Researcher: The nanobody covers a surface made of a strand, a helix face and nearby loops on a DUF2922 domain-containing protein from Selenomonas.

The target sequence is: MKTLKMVFTLEAGGNITYSLNDPKEGLTRKEVTDVMQTMLDKKAVESAGEIATAIKDAYIYDASRLELE

The starting nanobody is: DVQLVESGGGLVQPGGSLRLSCAASGRTISDYAMGWFRQAPGKEREFVVAITWSGGTMDAVSLEGRFTISRDNAKNTVYLQINSLRPEDTAVYYCASSARPDSLLLALRDGYAYWGQGTLVTVSS

This is the structural model for those sequences.
Amino acid sequence: MKTLKMVFTLEAGGNITYSLNDPKEGLTRKEVTDVMQTMLDKKAVESAGEIATAIKDAYIYDASRLELE
Amino acid sequence: DVQLVESGGGLVQPGGSLRLSCAASGRTISDYAMGWFRQAPGKEREFVVAITWSGGTMDAVSLEGRFTISRDNAKNTVYLQINSLRPEDTAVYYCASSARPDSLLLALRDGYAYWGQGTLVTVSS
């Protein structure tokens, strides 16, 4: 299962992460960081009144589970 | 003509649960992203949760996983399950449908072209 992770730095130095399960195939870093920048520009990312100020990271987390017989 | 109609709002006790519905017409919801937003009195409309065309989901981190979106494609309807209700969840809840099928602007109002009229949820104190 793939999950897109969008990590932002908060004003006081902490982080906030938005996760999108099952993202579309072929996402590029530019597509994702453009969206993240739009979120910052609109001040749409906050935690407990603290506004996100920077993009910290963007990546695909891909994990699988091997079932034991 | 795309229309979204929310229902299921009402008065609930703290700690309770509620399921809202959003019936869509004029488009097939499984082809688009669908989202729930809410607006408390005197506040801006804020993102709650969204589901993509492929069934992927994103929720507002501040809501601690208490809000779950699901859909029934046969009924062309999305749902919002609200658990562990708190007084601060009191708001008008809005259903929205994305401008583009593959929109990634899930947490932003600007990513949505069609909006319902809203349904009021009141959590008594």

How do they meet?

Modeller: All structures and effects here come from computation, not experiment. Numbering runs sequentially along each chain, without an antibody scheme. In CDR2, T57 pairs its backbone with target N21 and M58 rests on target L20, while framework V61 touches target I16. In CDR3, L104, L105, L106 and L108 cover target L20, V35, T38 and M39, and D110 forms a salt bridge with target K42.

Researcher: Binder L105 lies against V35 on the target helix. What does L105Y do?

Modeller: Predicted binding is stronger, and this mutant becomes the working design. The tyrosine reaches target T38 as well as V35, while binder L104 gains target L27 and binder L108 gains target K42. The broad ring probably covers the helix face better.

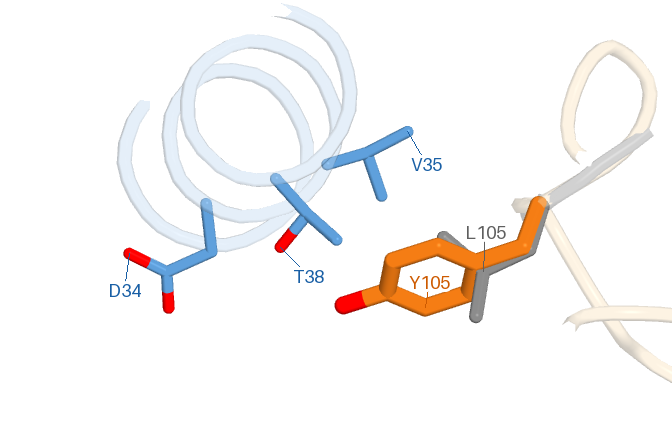
L105Y near target D34, V35 and T38, with the old side chain gray, the new one orange and target residues blue. The close-ups each come from a single predicted structure, whose polar contacts are dashed; a bond that most other predictions lack is treated as absent in the text.

Researcher: Binder L104 now touches target L27 and V35, and Y105 touches V35 and T38. What about L104N+Y105F?

Modeller: The pair is strongly disfavored by the calculation, which finds no reliable binding pose. Asparagine may suit that hydrophobic patch poorly, or the tyrosine hydroxyl may matter. The effects can't be separated.

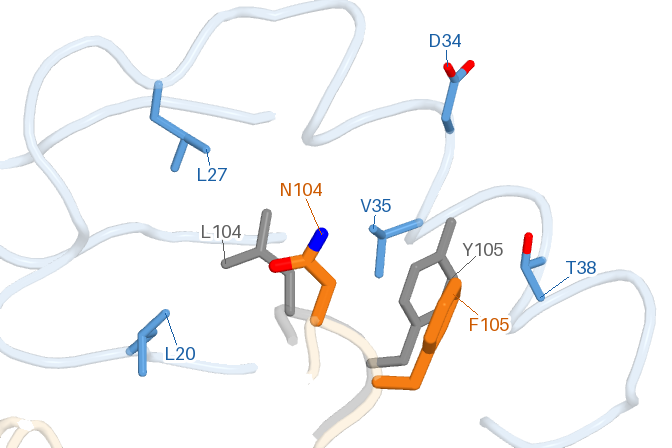
L104N+Y105F with target L20, L27, D34, V35 and T38.

Researcher: Further along CDR3, L108 sits against target T38, M39, K42 and A44. And L108Y?

Modeller: Predicted affinity increases, so the working design now has both tyrosines. Y108 contacts target M39, K42 and A44. The salt bridge from binder D110 goes, but binder D59 and V61 gain backbone hydrogen bonds to target S19 and T17, and binder A60 meets target Y18. The ring may seat the nanobody so that it pairs better with the target strand.

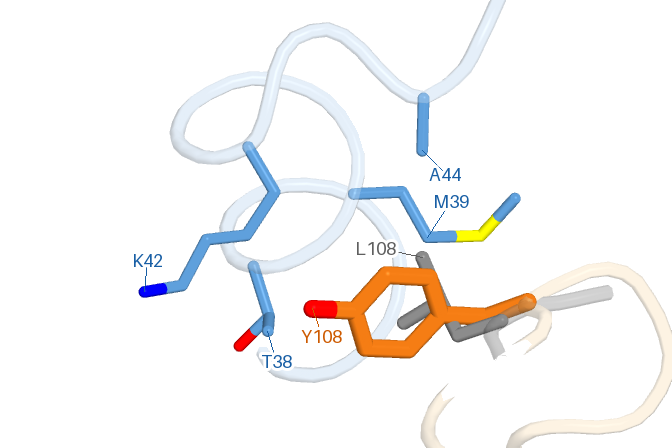
L108Y among target T38, M39, K42 and A44.

Researcher: D102, also in CDR3, only grazes target K24. How does D102Y fare?

Modeller: Predicted binding is much weaker, with no dependable model of the complex. So faint a contact doesn't explain that. The aspartate may help shape the loop, or a ring may not fit there.

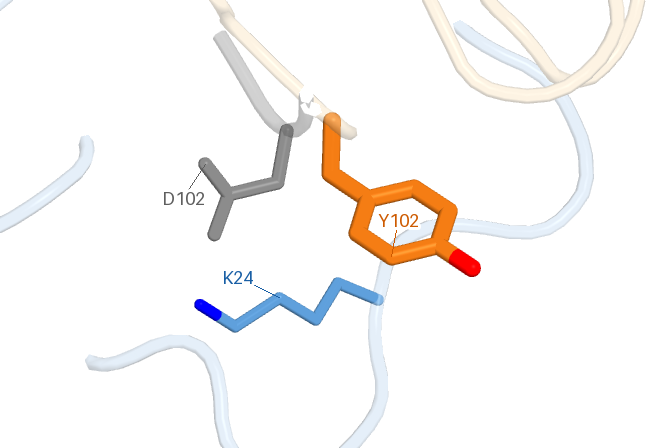
D102Y beside target K24.

Researcher: Y105 still lies on target V35 and T38. With Y108 present, what does the reversal Y105L do?

Modeller: It is predicted to diminish binding greatly. Leucine keeps only V35. Binder M58 trades target Y18 for M6, binder L104 loses target E31, and binder L106 loses target L20. I infer that the tyrosine also helps position its neighbors.

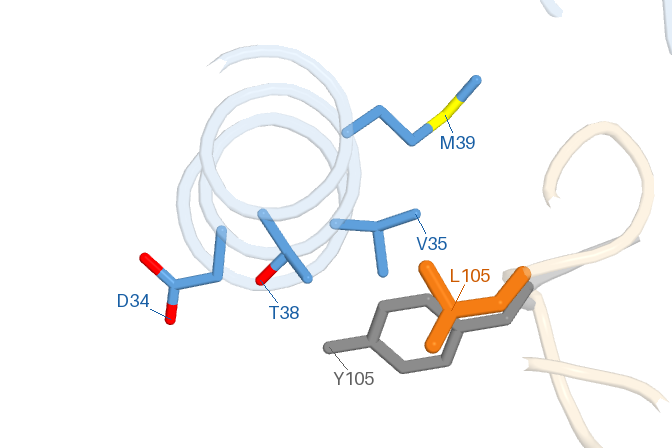
Y105L near target D34, V35, T38 and M39.

Researcher: T57V+Y105E changes both the CDR2 residue paired with target N21 and the ring on target V35 and T38. What happens?

Modeller: Predicted affinity decreases sharply. V57 keeps the backbone pairing, but E105 hardly reaches the helix, and binder L104 loses target E31. A charged group in place of the ring is the likelier culprit, though neither substitution is isolated.

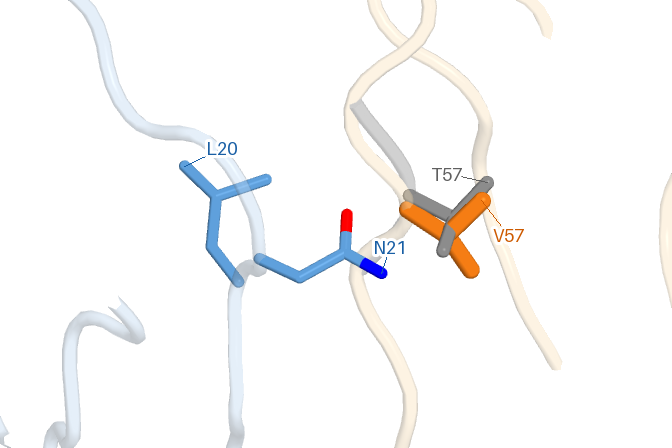
The T57V substitution with target L20 and N21.

Researcher: What about T57E alone, at that backbone pairing with target N21?

Modeller: Predicted binding is about the same, and the working design keeps threonine. The glutamate pairs with N21 too. Main-chain hydrogen bonds can survive a change of side chain, which probably explains the tolerance.

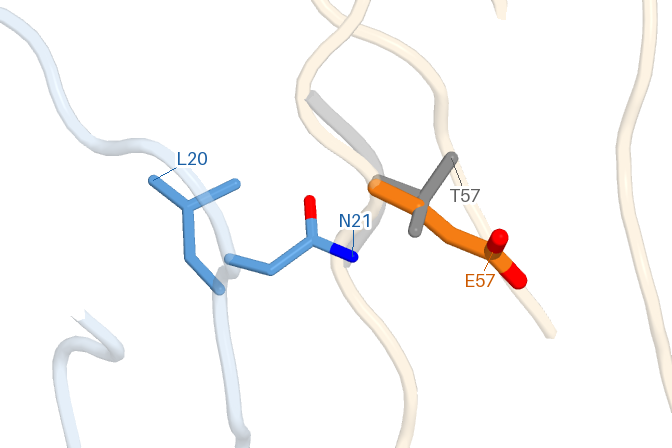
T57E next to target L20 and N21.

Researcher: Binder Y108 contacts target M39, K42 and A44. What is the prediction for Y108W?

Modeller: The calculation disfavors it heavily. Yet tryptophan touches target F8, Y18, M39, A44 and V45 and hydrogen-bonds to the A44 backbone, while binder Y105 gains target M39. It does leave K42, but the contacts don't readily explain the drop. Perhaps the bulkier ring fits only with strain.

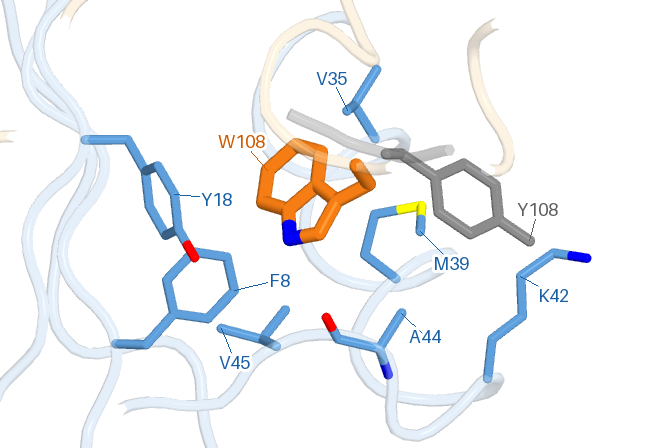
Y108W with target F8, Y18, V35, M39, K42, A44 and V45.

Researcher: D59 in CDR2 pairs its backbone with target S19, and Y105 covers target V35 and T38. How about D59S+Y105L?

Modeller: Binding is predicted to be far weaker. S59 retains the pairing, and L105 touches target V35, T38 and M39. However, binder L104 loses target E31, binder Y108 loses M39, and binder M58 picks up target M6. Y105L alone was already costly and could account for this, even though leucine reaches the helix here.

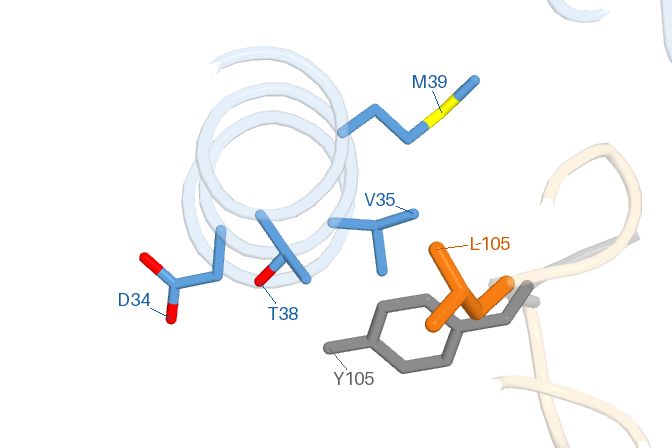
The Y105L substitution against target D34, V35, T38 and M39.

Researcher: What if Y108E replaces the ring lying on target M39, K42 and A44?

Modeller: There is a large decrease in predicted affinity, and no trustworthy pose emerges. Glutamate could in principle pair with K42, but this site seems to need nonpolar surface against the methionine, the alanine and the lysine's carbon chain.

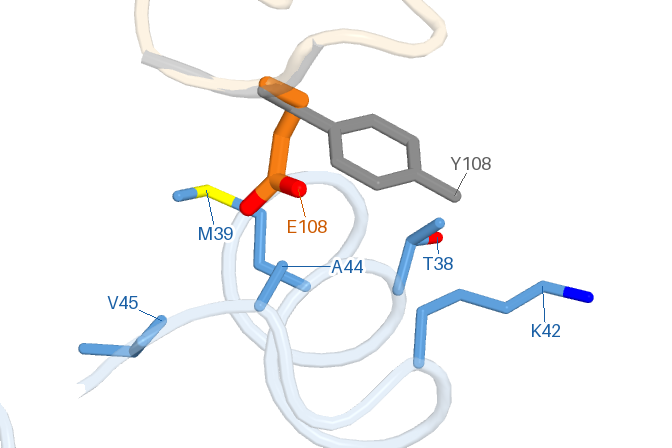
Y108E laid onto the earlier design's pose, with target T38, M39, K42, A44 and V45.

Researcher: Take D59V on its own, where the backbone pairs with target S19.

Modeller: Predicted affinity is essentially unchanged, and D59 stays. Valine makes the same backbone bond. As at binder position 57, the main chain appears to do the work.

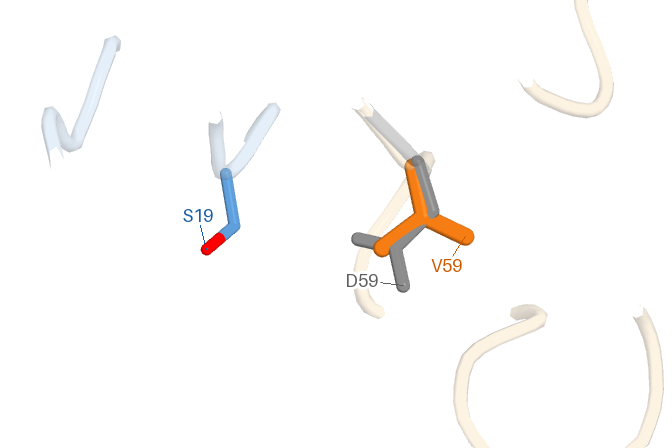
D59V beside target S19.

Researcher: G56 in CDR2 brushes target L20, N21 and D22, and S103 in CDR3 has no consistent contact. What does G56Q+S103P do?

Modeller: It is predicted to boost binding, and both substitutions join the working design. Q56 hydrogen-bonds to the backbone of target D22, and P103 rests on target L20. The framework also engages a target loop: binder K43 meets target G49, binder E44 meets target E46, and binder E46 bonds to the backbone of target A48. Binder Y105 loses target T38, and binder L106 loses L20. Glutamine offers reach and proline may stiffen CDR3, but neither can be credited alone.

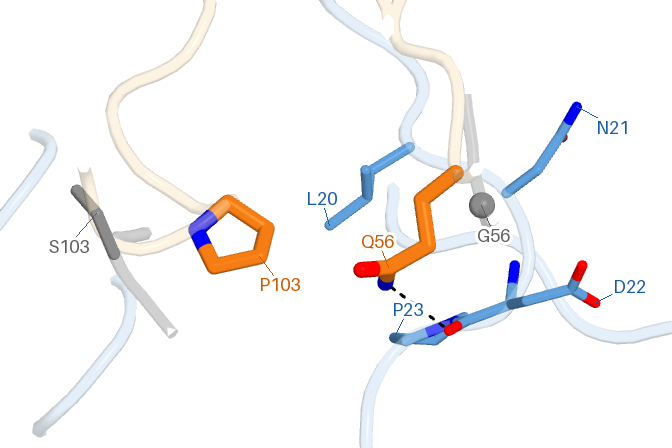
G56Q+S103P with target L20, N21, D22 and P23.

Researcher: Now Y105 touches target V35, and Y108 touches T38, M39, K42 and A44. What about Y105N+Y108L?

Modeller: Predicted binding becomes much weaker. N105 scarcely meets V35, and L108 keeps only K42. Binder R109 loses its hold on target K43 and A44, while binder M58 gains target M6. Removing both rings probably loosens CDR3 from the helix and the loop after it.

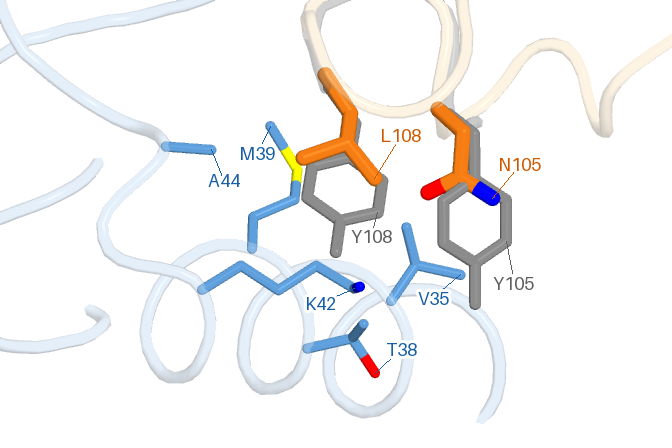
Y105N+Y108L with target V35, T38, M39, K42 and A44.

Researcher: Q56G+Y108L changes the glutamine bonded to target D22 and the tyrosine on target T38, M39, K42 and A44. The result?

Modeller: This mutant is strongly disfavored by the calculation. G56 only skims target N21, and L108 holds M39 and A44. The salt bridge between binder D110 and target K42 returns, but the framework loses target A48 and G49, and binder M58 loses target Y18. Leucine ranked below tyrosine at 108 before, so the drop doesn't isolate what Q56 contributes.

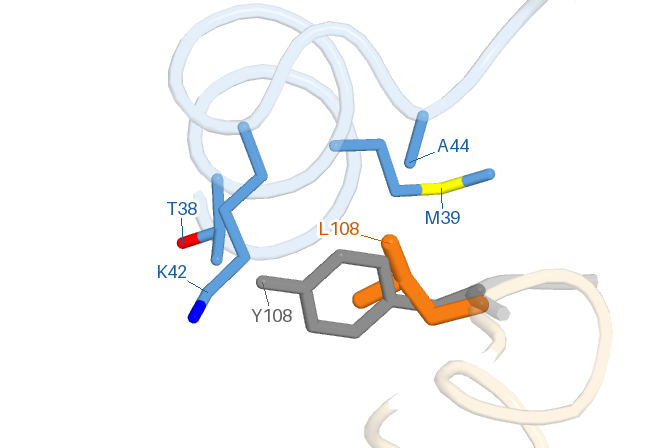
The Y108L substitution among target T38, M39, K42 and A44.

Researcher: R109 in CDR3 bonds to the backbone of target K43, lies on target A44 and forms a salt bridge with target E46. How does R109T do?

Modeller: Predicted affinity falls steeply, and the model can't place the nanobody with confidence. Threonine is short and uncharged, so it probably can't span that loop as arginine does.

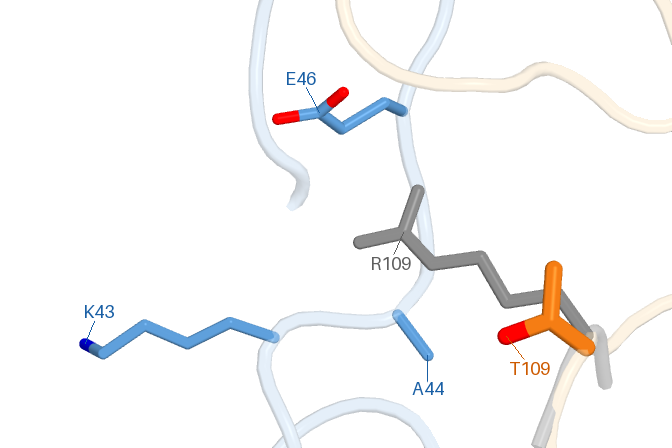
R109T laid onto the earlier design's pose, with target K43, A44 and E46.

Researcher: And R109G, at the same contacts with target K43, A44 and E46?

Modeller: That too is predicted to diminish binding greatly, again without a credible pose. Glycine removes the side chain and adds flexibility. Both replacements suggest that arginine's length and charge matter.

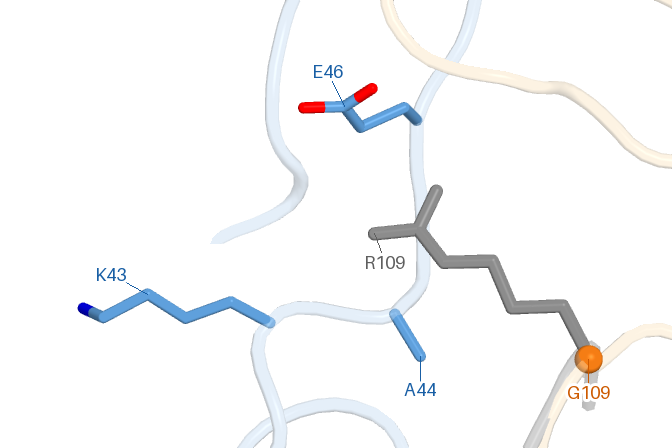
R109G laid onto the earlier design's pose, with target K43, A44 and E46.

Researcher: What does Y108P do to the ring's site on target T38, M39, K42 and A44?

Modeller: Predicted binding is far weaker, and no convincing complex forms. Proline lacks tyrosine's reach and restricts the backbone, possibly distorting the loop beside binder R109.

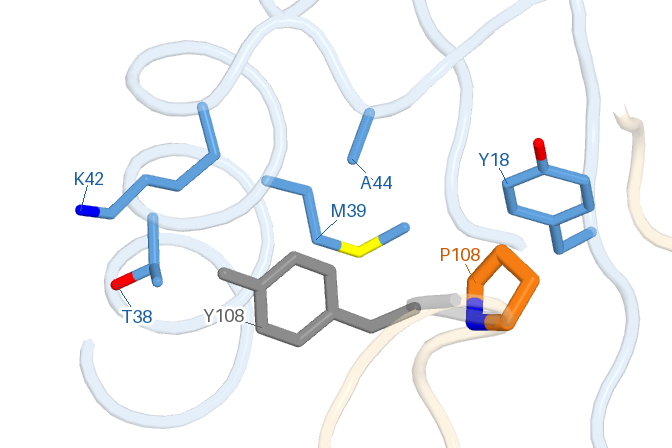
Y108P laid onto the earlier design's pose, with target Y18, T38, M39, K42 and A44.

Researcher: Which design comes out best overall?

Modeller: The one carrying G56Q+S103P+L105Y+L108Y. Its predicted binding is much stronger than the starting nanobody's, and its interface is modelled with confidence.

Its sequence is: DVQLVESGGGLVQPGGSLRLSCAASGRTISDYAMGWFRQAPGKEREFVVAITWSGQTMDAVSLEGRFTISRDNAKNTVYLQINSLRPEDTAVYYCASSARPDPLYLAYRDGYAYWGQGTLVTVSS

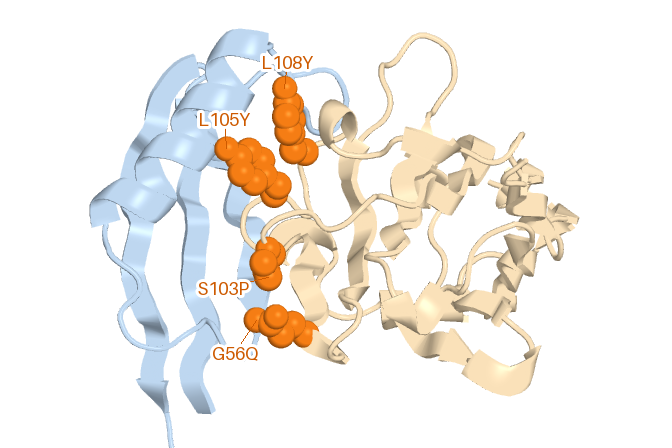
The final complex, with the target pale blue, the binder pale orange and side chains that differ from the start as orange spheres.

Researcher: So what does this target want from a binder?

Modeller: The predictions favor backbone pairing from binder positions 57, 59 and 61 to target N21, S19 and T17, with some side-chain freedom at 57 and 59. Between them, binder M58 covers target Y18 to L20. On the helix they favor tyrosine at 105 over target V35 and tyrosine at 108 against M39, K42 and neighboring A44, with hydrophobic L104 alongside. They also favor a long, positive arginine at 109 reaching target E46, and Q56 and P103 as a pair, near target D22 and L20.

They disfavor leucine at 105, and every mutant with another replacement for that tyrosine also fared badly, though always alongside a second substitution. At 108, the calculations argue against leucine, tryptophan, glutamate and proline. They likewise argue against shortening R109 or putting tyrosine at 102.